A nanobody against a cupin domain-containing protein

The target is a cupin domain-containing protein from Balneolaceae.

Target sequence: MTVKEIKKQLESSKNPVAKAFHIGDHFKVLLFGFKKGMKLEDHKAHHPTKLLVIEGDVIYHQNKKDIRLKQHDEVDIPAEVAHSVGALEDSMILLTQG

Starting nanobody, numbered sequentially and not by an antibody scheme: QVQLVESGGGLVQPGGSLRLSCAASGFTINDDPNRSVGWFRQAPGQGLEAVAAINVFLGWTYYADSVKGRFTISRDNSKNTLYLQMNSLRAEDTAVYYCAAASIPYVRYAGNVDYWGQGTLVTVSS

The two are predicted to dock like this:
């Protein structure tokens, strides 16, 4: 149970926890869990990515702009564009790459 | 048993290039979204600085602002080896460079590192 496993690992983690949810030949679906205040600092993804907030509340930062994403909000992340994600509350996000 | 073995350091003139290698054993660099590897450096009298990092599974990279456009992190999955191509080297790049591995998606701080290499010295001097 991927979400349950992430939440259990977060009890002892100081950092966000990722797990693969579903891997196909041409795509990956991943889940990331956050405790309040955790952050994925600026990085680039080499594949186009779509982020969906399953639970919680995050700040998505790209190109000097902050966008607050609440539960069920989504954002498209272009390949090769630097971005970061910070959790305002305990959160779970789904990422699709492909 | 995890080991990280760096090579490729040396003396080079400003404007020159070096390629560092880090052979990893005891774990695989490309099969886990919670695995990141990278390069840190420590100049004389300074703290550790993250230089570049990669999560191979996720296809994510990071570069410090001081090295963007000059350094390139890469890997050879079949050799389980991480590389740092350093171009247009400057005197301020002089440091001991460490290969680092962590069991988190995105290693950026020395405190998150689980395994360190022994370090390889890069000296940029006329």
């Amino acid at each position: 149970m991927t979400v349950k496993e992430i939440k259990k690992q977060l009890e002892s983690s100081k950092n966000p926890v990722a797990k693969a949810f579903h891997i196909g030949d041409h795509f990956k679906v991943l889940l990331f869990g956050f405790k309040k205040g955790m952050k994925l600092e600026d990085h680039k993804a080499h594949h186009p990515t779509k982020l969906l907030v399953i639970e919680g509340d995050v700040i998505y930062h790209q190109n000097k702009k902050d966008i607050r994403l609440k539960q069920h909000d989504e954002v498209d992340i272009p390949a090769e564009v630097a971005h970061s994600v910070g959790a305002l509350e305990d959160s779970m996000i789904l990422l699709t790459q492909g | 048993q995890v080991q990280l073995v760096e090579s490729g350091g040396g003396l080079v003139q400003p404007g020159g290039s070096l390629r560092l290698s880090c052979a990893a054993s005891g774990f695989t660099i490309n099969d886990d979204p919670n695995r990141s590897v990278g390069w840190f450096r420590q100049a004389p009298g300074q703290g550790l600085e993250a230089v570049a990092a990669i999560n191979v599974f996720l296809g994510w990279t990071y570069y410090a602002d001081s090295v963007k456009g000059r350094f390139t992190i890469s890997r050879d999955n079949s050799k389980n080896t991480l590389y740092l191509q350093m171009n247009s080297l400057r005197a301020e790049d002089t440091a001991v460079y460490y290969c680092a591995a962590a069991s988190i998606p995105y290693v950026r701080y020395a405190g998150n590192v689980d395994y360190w290499g022994q370090g390889t010295l890069v000296t940029v001097s006329s």

Nothing here is measured in a laboratory: every structure and every outcome is a computed prediction.

The first step puts alanine in place of Pro33, in the binder's CDR1. The variant is predicted to bind the target less well than the parent sequence, meaning the best design so far. The proline ring rests against Ala18 and Lys19 on a target strand. The alanine variant cannot be placed on the target with confidence, so its contacts are unknown. Proline may serve both as a packing surface and as a restraint on the loop, and it stays.

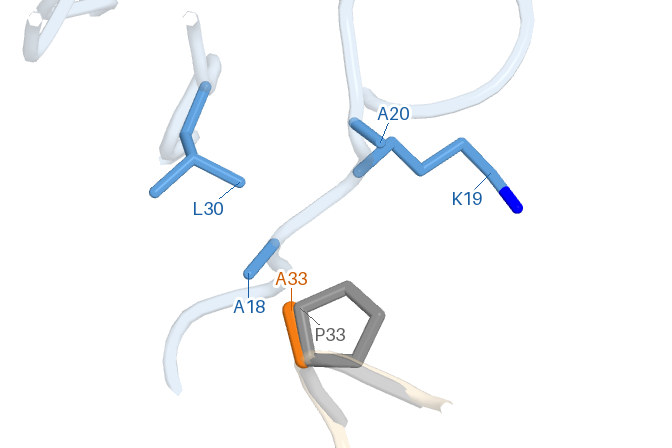
Alanine in place of Pro33 near target Ala18, Lys19, Ala20 and Leu30, with the old side chain gray, the new one orange and the target's residues blue. The close-ups each come from a single predicted structure, whose polar contacts are dashed; a bond that most other predictions lack is treated as absent in the text.

Next comes aspartate in place of Gly59, in CDR2, and the predicted outlook for binding is positive. Glycine offers only a main-chain hydrogen bond with the backbone of target His46. Aspartate keeps that bond, lies against target His46 and His47, and hydrogen bonds to His47. A short carboxylate is a plausible partner for these loop histidines, which can donate hydrogen bonds, and the gain apparently outweighs a lost salt bridge between binder Arg108 and target Glu41. Asp59 joins the parent sequence.

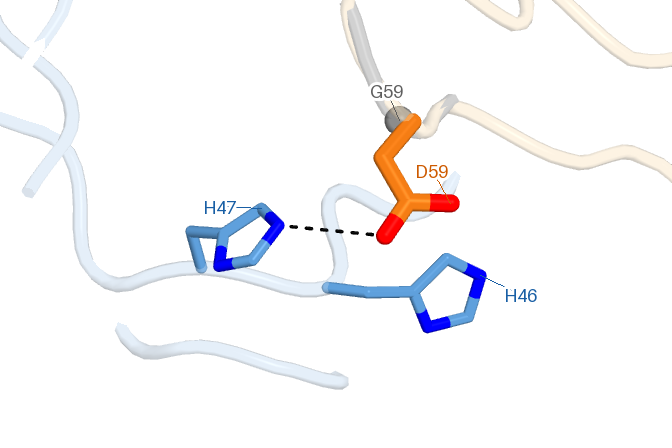
Aspartate in place of Gly59, with target His46 and His47.

Glutamine in place of Thr61, also in CDR2, is predicted to impair binding. Threonine pairs its backbone with that of target Lys44, and both touches and hydrogen bonds to target His46. Glutamine does all of this and also leans on Lys44, while binder Phe57 loses its packing against target Lys28. The local contacts do not explain the decline, although a longer, more flexible side chain may cost more to hold still. Thr61 is retained.

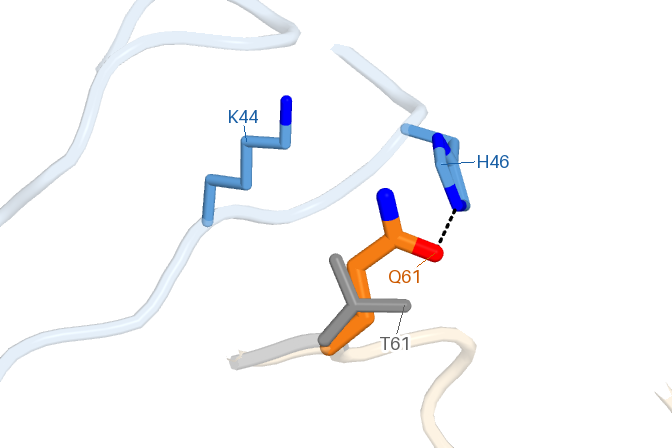
Glutamine in place of Thr61, with target Lys44 and His46.

With aspartate in place of Gly111, in CDR3, the modelled association seems to hold. Neither residue makes a lasting contact with the target, so the new charge presumably has little to attract or repel there. The swap is not carried forward.

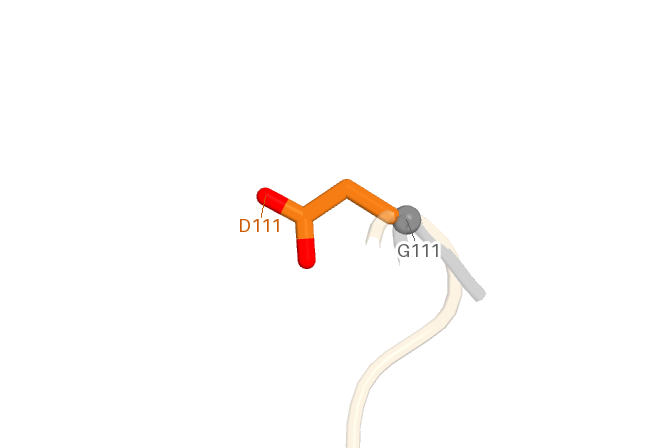
Aspartate in place of Gly111, with no target residue near enough to draw.

For the binder carrying both isoleucine in place of Asn34 in CDR1 and leucine in place of Phe57 in CDR2, the computed association is strongly disfavored relative to the parent sequence. Asn34 sits against target Ala18 and hydrogen bonds to its backbone. Phe57 covers target Ile23, Lys28 and Leu30, and its own backbone hydrogen bonds to Lys28. No reliable arrangement of the complex emerges for the variant. An isoleucine side chain cannot form a hydrogen bond, and leucine offers less surface than a phenyl ring, so either swap could do harm, but their shares cannot be separated. Both are set aside.

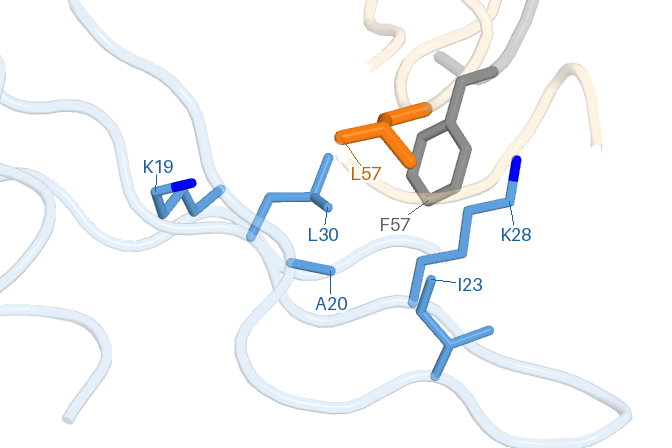
Leucine in place of Phe57, with target Ala20, Ile23, Lys28 and Leu30.

For aspartate in place of Asn112, in CDR3, the predicted binding outlook is likely neutral. Asparagine only grazes target Asn15, and the similarly shaped aspartate does the same. So marginal a contact seems indifferent to the choice of amide or carboxylate, and Asn112 stays.

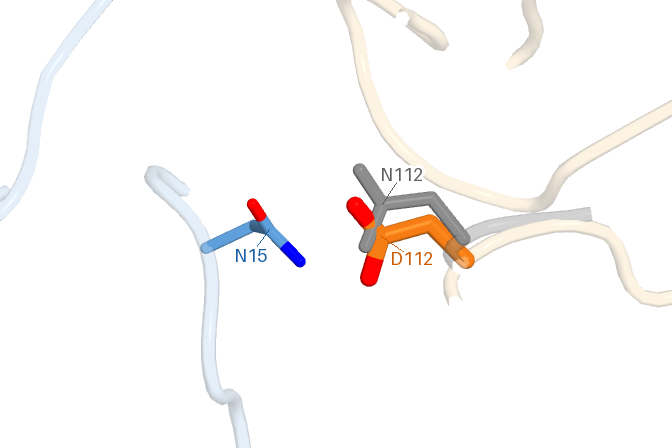
Aspartate in place of Asn112, with target Asn15.

Introduced into the parent sequence, alanine in place of Pro105 in CDR3 leaves predicted binding essentially unaltered. Each of these small nonpolar residues meets the ring of target Phe32. This suggests that the backbone restraint peculiar to proline is dispensable here, but with no gain from the swap, the parent sequence is unchanged.

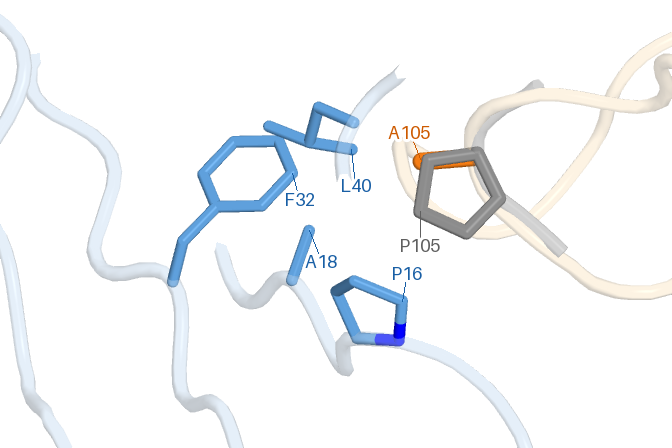
Alanine in place of Pro105, with target Pro16, Ala18, Phe32 and Leu40.

With leucine in place of Trp60 and asparagine in place of Tyr62, both in CDR2, the modelled association seems to deteriorate. The tryptophan spreads across a largely nonpolar patch formed by target Phe32, Leu40, His43, Ala45 and Leu95, of which leucine reaches only His43 and Ala45. Tyr62 merely brushes target Asp42, whereas asparagine settles against His43. Elsewhere, binder Tyr106 gains contact with target Leu40, and binder Phe57 stops packing against target Lys28. Poorer coverage of the nonpolar patch is the likeliest cause, though the paired swaps do not isolate it. Neither is kept.

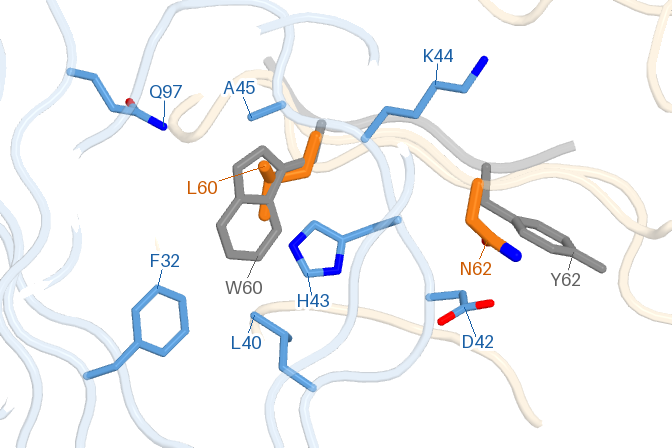
Leucine in place of Trp60 and asparagine in place of Tyr62, with target Phe32, Leu40, Asp42, His43 and Ala45.

For the binder carrying isoleucine in place of Pro105 and arginine in place of Tyr109, both in CDR3, the predicted association is favored over that of the parent sequence. Where proline touches only target Phe32, isoleucine also reaches Pro16, Val17, Ala18 and Leu40. Tyr109 lies against target Glu41 and hydrogen bonds to it, while arginine forms a salt bridge there, and binder Arg108 regains its own bridge to that glutamate. In exchange, binder Pro33 loses contact with target Lys19, and binder Asp59 loses its backbone bond with target His46. Fuller nonpolar packing and better charge pairing are both reasonable explanations, and neither swap can take the credit alone. Both enter the parent sequence.

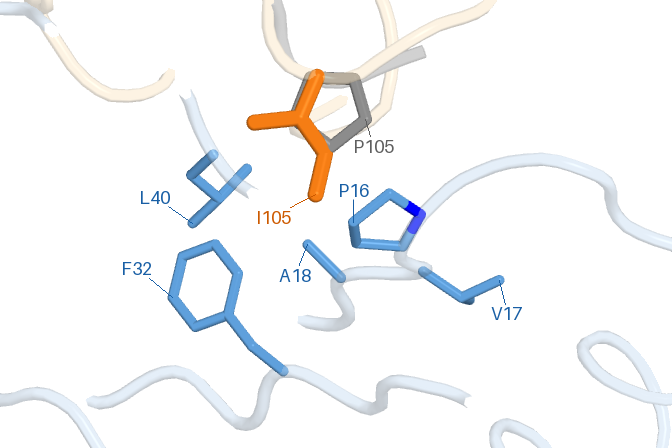
Isoleucine in place of Pro105, with target Pro16, Val17, Ala18, Phe32 and Leu40.

The next step puts tyrosine in place of Phe57 in CDR2, giving a variant expected to bind about as well as the parent sequence. In this background phenylalanine rests on target Ala20 and Leu30, while tyrosine rests on Lys28 and Leu30, and both keep the hydrogen bond from their backbone to Lys28. The shared aromatic ring appears to do the work, with the hydroxyl finding no partner on the target. Phe57 remains.

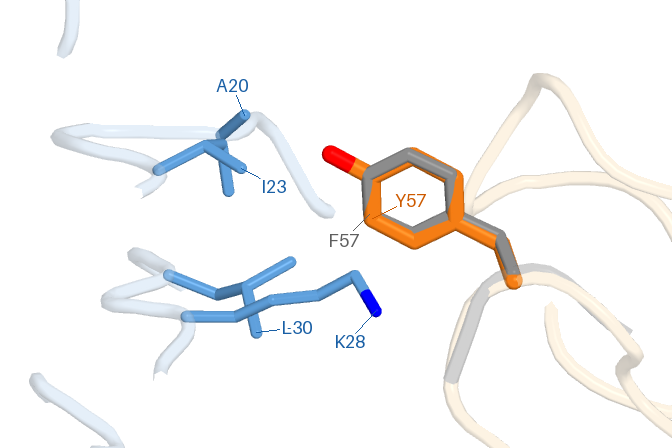
Tyrosine in place of Phe57, with target Ala20, Ile23, Lys28 and Leu30.

Serine in place of Ala102, in CDR3, has a computed binding outlook that is probably neutral. Neither small side chain engages the target steadily, which fits an added hydroxyl making little difference. The parent sequence keeps alanine.

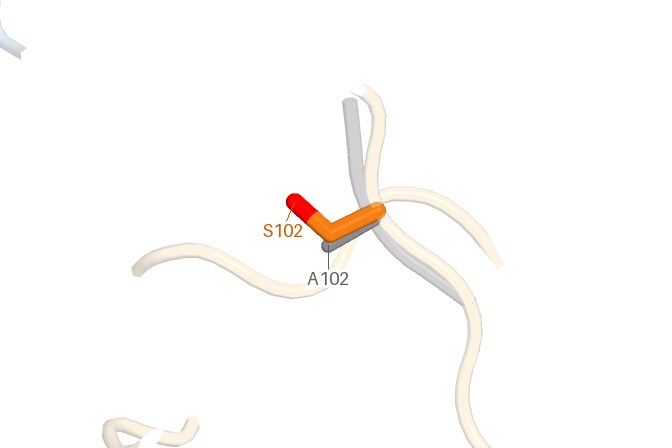
Serine in place of Ala102, with no target residue close enough to show.

Valine in place of Ile104, also in CDR3, is not predicted to alter binding appreciably. Both branched side chains lie against target Asn15, so the extra carbon of isoleucine seems unnecessary for that contact. Binder Tyr106 picks up a contact with target Leu40, to no evident benefit. Ile104 is retained.

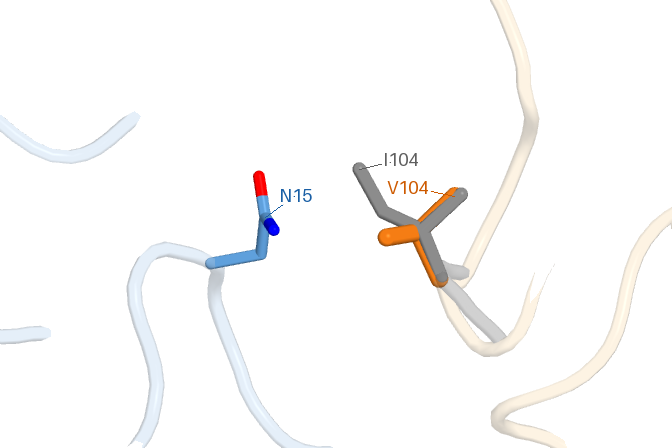
Valine in place of Ile104, with target Asn15.

With leucine in place of Tyr106, in CDR3, the modelled association seems to improve greatly. Tyrosine runs along target Glu41, Asp42 and His43 and hydrogen bonds to the backbone of Asp42. Leucine keeps only the contact with His43, while binder Trp60 gains a hydrogen bond to target Gln97. The contacts alone do not account for so large a gain. One possibility is that the bulky phenol fits awkwardly against the acidic loop, and that a smaller side chain lets the neighboring tryptophan seat better. Leu106 is carried forward.

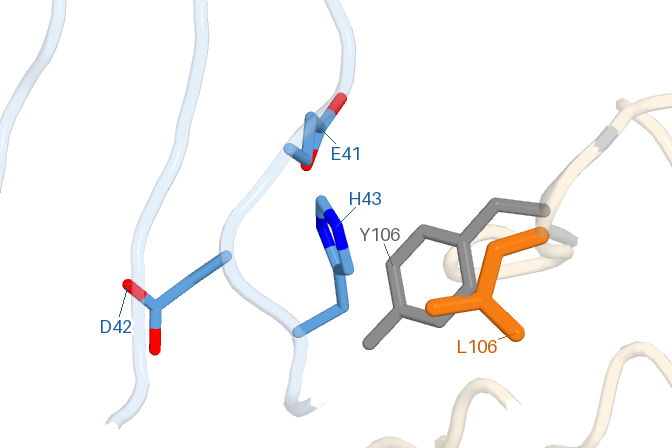
Leucine in place of Tyr106, with target Glu41, Asp42 and His43.

For the binder carrying asparagine in place of Phe57 in CDR2, the predicted association is disfavored relative to the parent sequence. The backbone hydrogen bond to target Lys28 survives, but the packing against Lys28 and Leu30 disappears, as does the bond between binder Trp60 and target Gln97. A small polar amide is probably a poor substitute for a ring lying over a leucine and the hydrocarbon stem of a lysine. The swap is dropped.

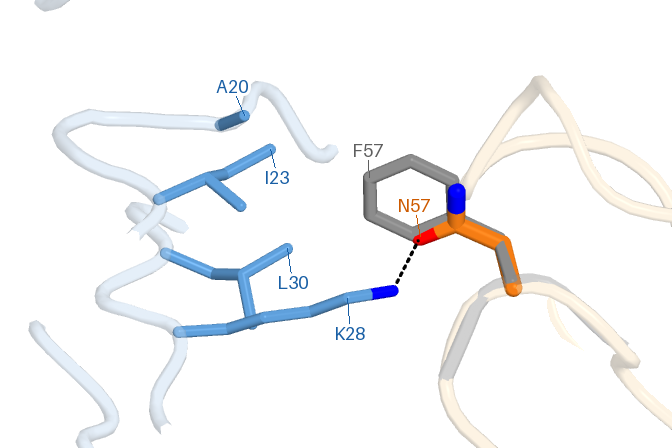
Asparagine in place of Phe57, with target Ala20, Ile23, Lys28 and Leu30.

Glutamate in place of Ile105, in CDR3, gives a variant predicted to be a worse binder than the parent sequence. Isoleucine contacts target Pro16, Ala18, Phe32 and Leu40, and glutamate retains only Leu40. Binder Arg108 gains a hydrogen bond to the backbone of target Glu41, but binder Trp60 loses its bond to target Gln97. Since proline, alanine and isoleucine all meet Phe32, the likely difficulty is the carboxylate, which is costly to strip of water against a nonpolar surface. Ile105 stays.

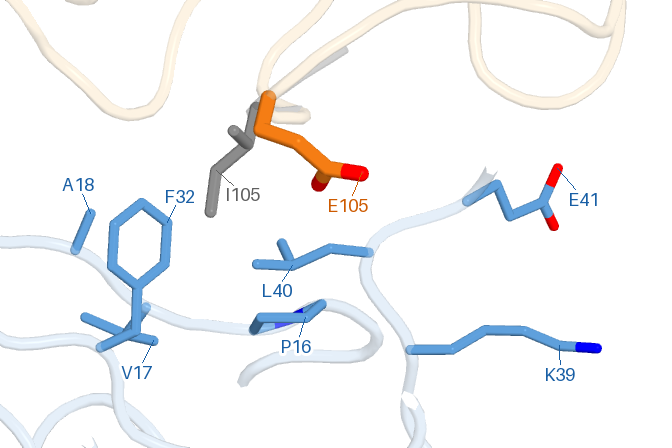
Glutamate in place of Ile105, with target Pro16, Ala18, Phe32, Leu40 and Glu41.

For glutamate in place of Phe57, in CDR2, the predicted binding outlook is strongly negative. Glutamate keeps the backbone hydrogen bond to target Lys28 and adds a salt bridge to that lysine, but gives up the ring's packing against Lys28 and Leu30. The ion pair apparently cannot repay that loss. Taken with the tolerated tyrosine and the unfavorable asparagine, this suggests a site that wants a broad nonpolar face and accepts an acid even less readily than a neutral amide. Phe57 is kept.

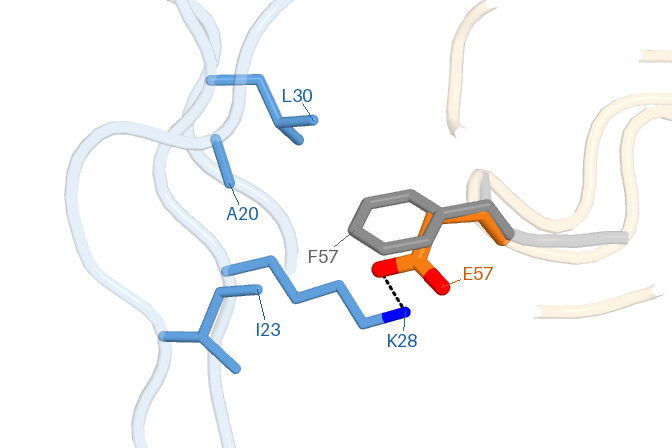
Glutamate in place of Phe57, with target Ala20, Ile23, Lys28 and Leu30.

Leucine in place of Ser103, in CDR3, leaves computed binding about where it is. Serine has no persistent contact with the target, and the larger leucine finds none either. Added nonpolar surface seems to be of no use without something to rest on, and the swap is not adopted.

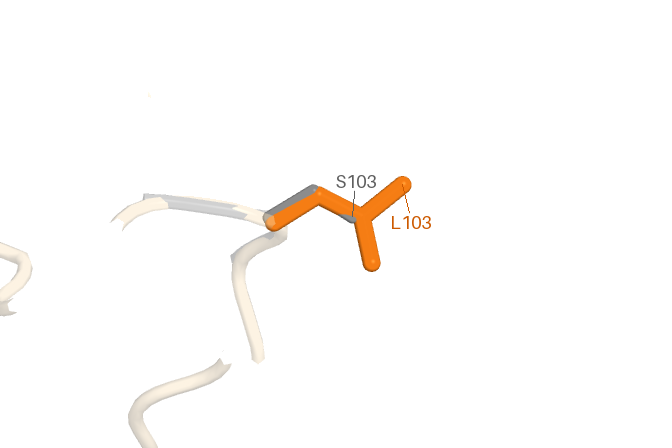
Leucine in place of Ser103, with no target residue within drawing range.

The best design overall has aspartate in place of Gly59, isoleucine in place of Pro105, leucine in place of Tyr106 and arginine in place of Tyr109. It is predicted to bind far better than the starting nanobody, and its interface is modelled with confidence.

Final sequence: QVQLVESGGGLVQPGGSLRLSCAASGFTINDDPNRSVGWFRQAPGQGLEAVAAINVFLDWTYYADSVKGRFTISRDNSKNTLYLQMNSLRAEDTAVYYCAAASIILVRRAGNVDYWGQGTLVTVSS

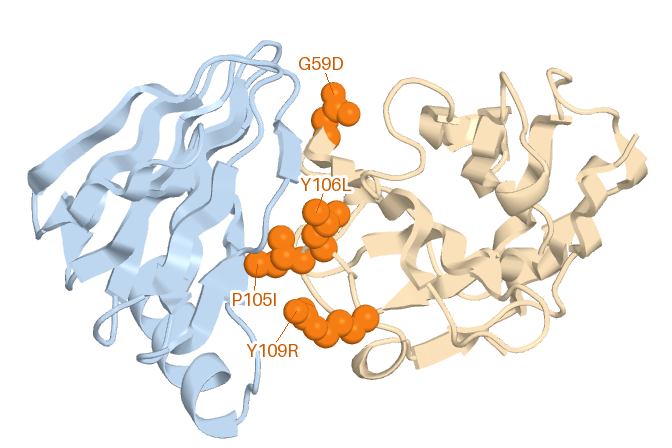
The whole final complex, with the target pale blue, the binder pale orange and the side chains that differ from the start as orange spheres.

The predictions favor a binder that covers the target's nonpolar strand surface with CDR2 and CDR3 together. Binder position 57 calls for an aromatic ring, phenylalanine or tyrosine, over target Lys28 and Leu30. Binder Leu58, which is never varied, lies on target Leu30 and Phe32. The best design also has a broad tryptophan at position 60, spanning target Phe32, Leu40, His43, Ala45 and Leu95, and a branched nonpolar residue at position 105 against target Pro16, Ala18, Phe32 and Leu40. At binder position 106, leucine beside target His43 is much preferred to tyrosine, even though it touches less.

Around this core, the predictions favor short polar side chains, binder Asp59 and Thr61, at the target loop bearing His46 and His47. The favored design also sets binder Arg108 and Arg109 against target Glu41, and keeps binder Pro33 and Asn34 on target Ala18. The swaps tried at binder positions 102, 103, 104, 111 and 112 make little predicted difference. The things to avoid in the binder are an acid at position 57 or 105, a small polar residue at 57, alanine at 33, glutamine at 61 and, on the less certain evidence of paired swaps, a smaller residue at 60 or loss of the amide at 34. On this target, a new salt bridge or hydrogen bond is not expected to make up for lost nonpolar packing.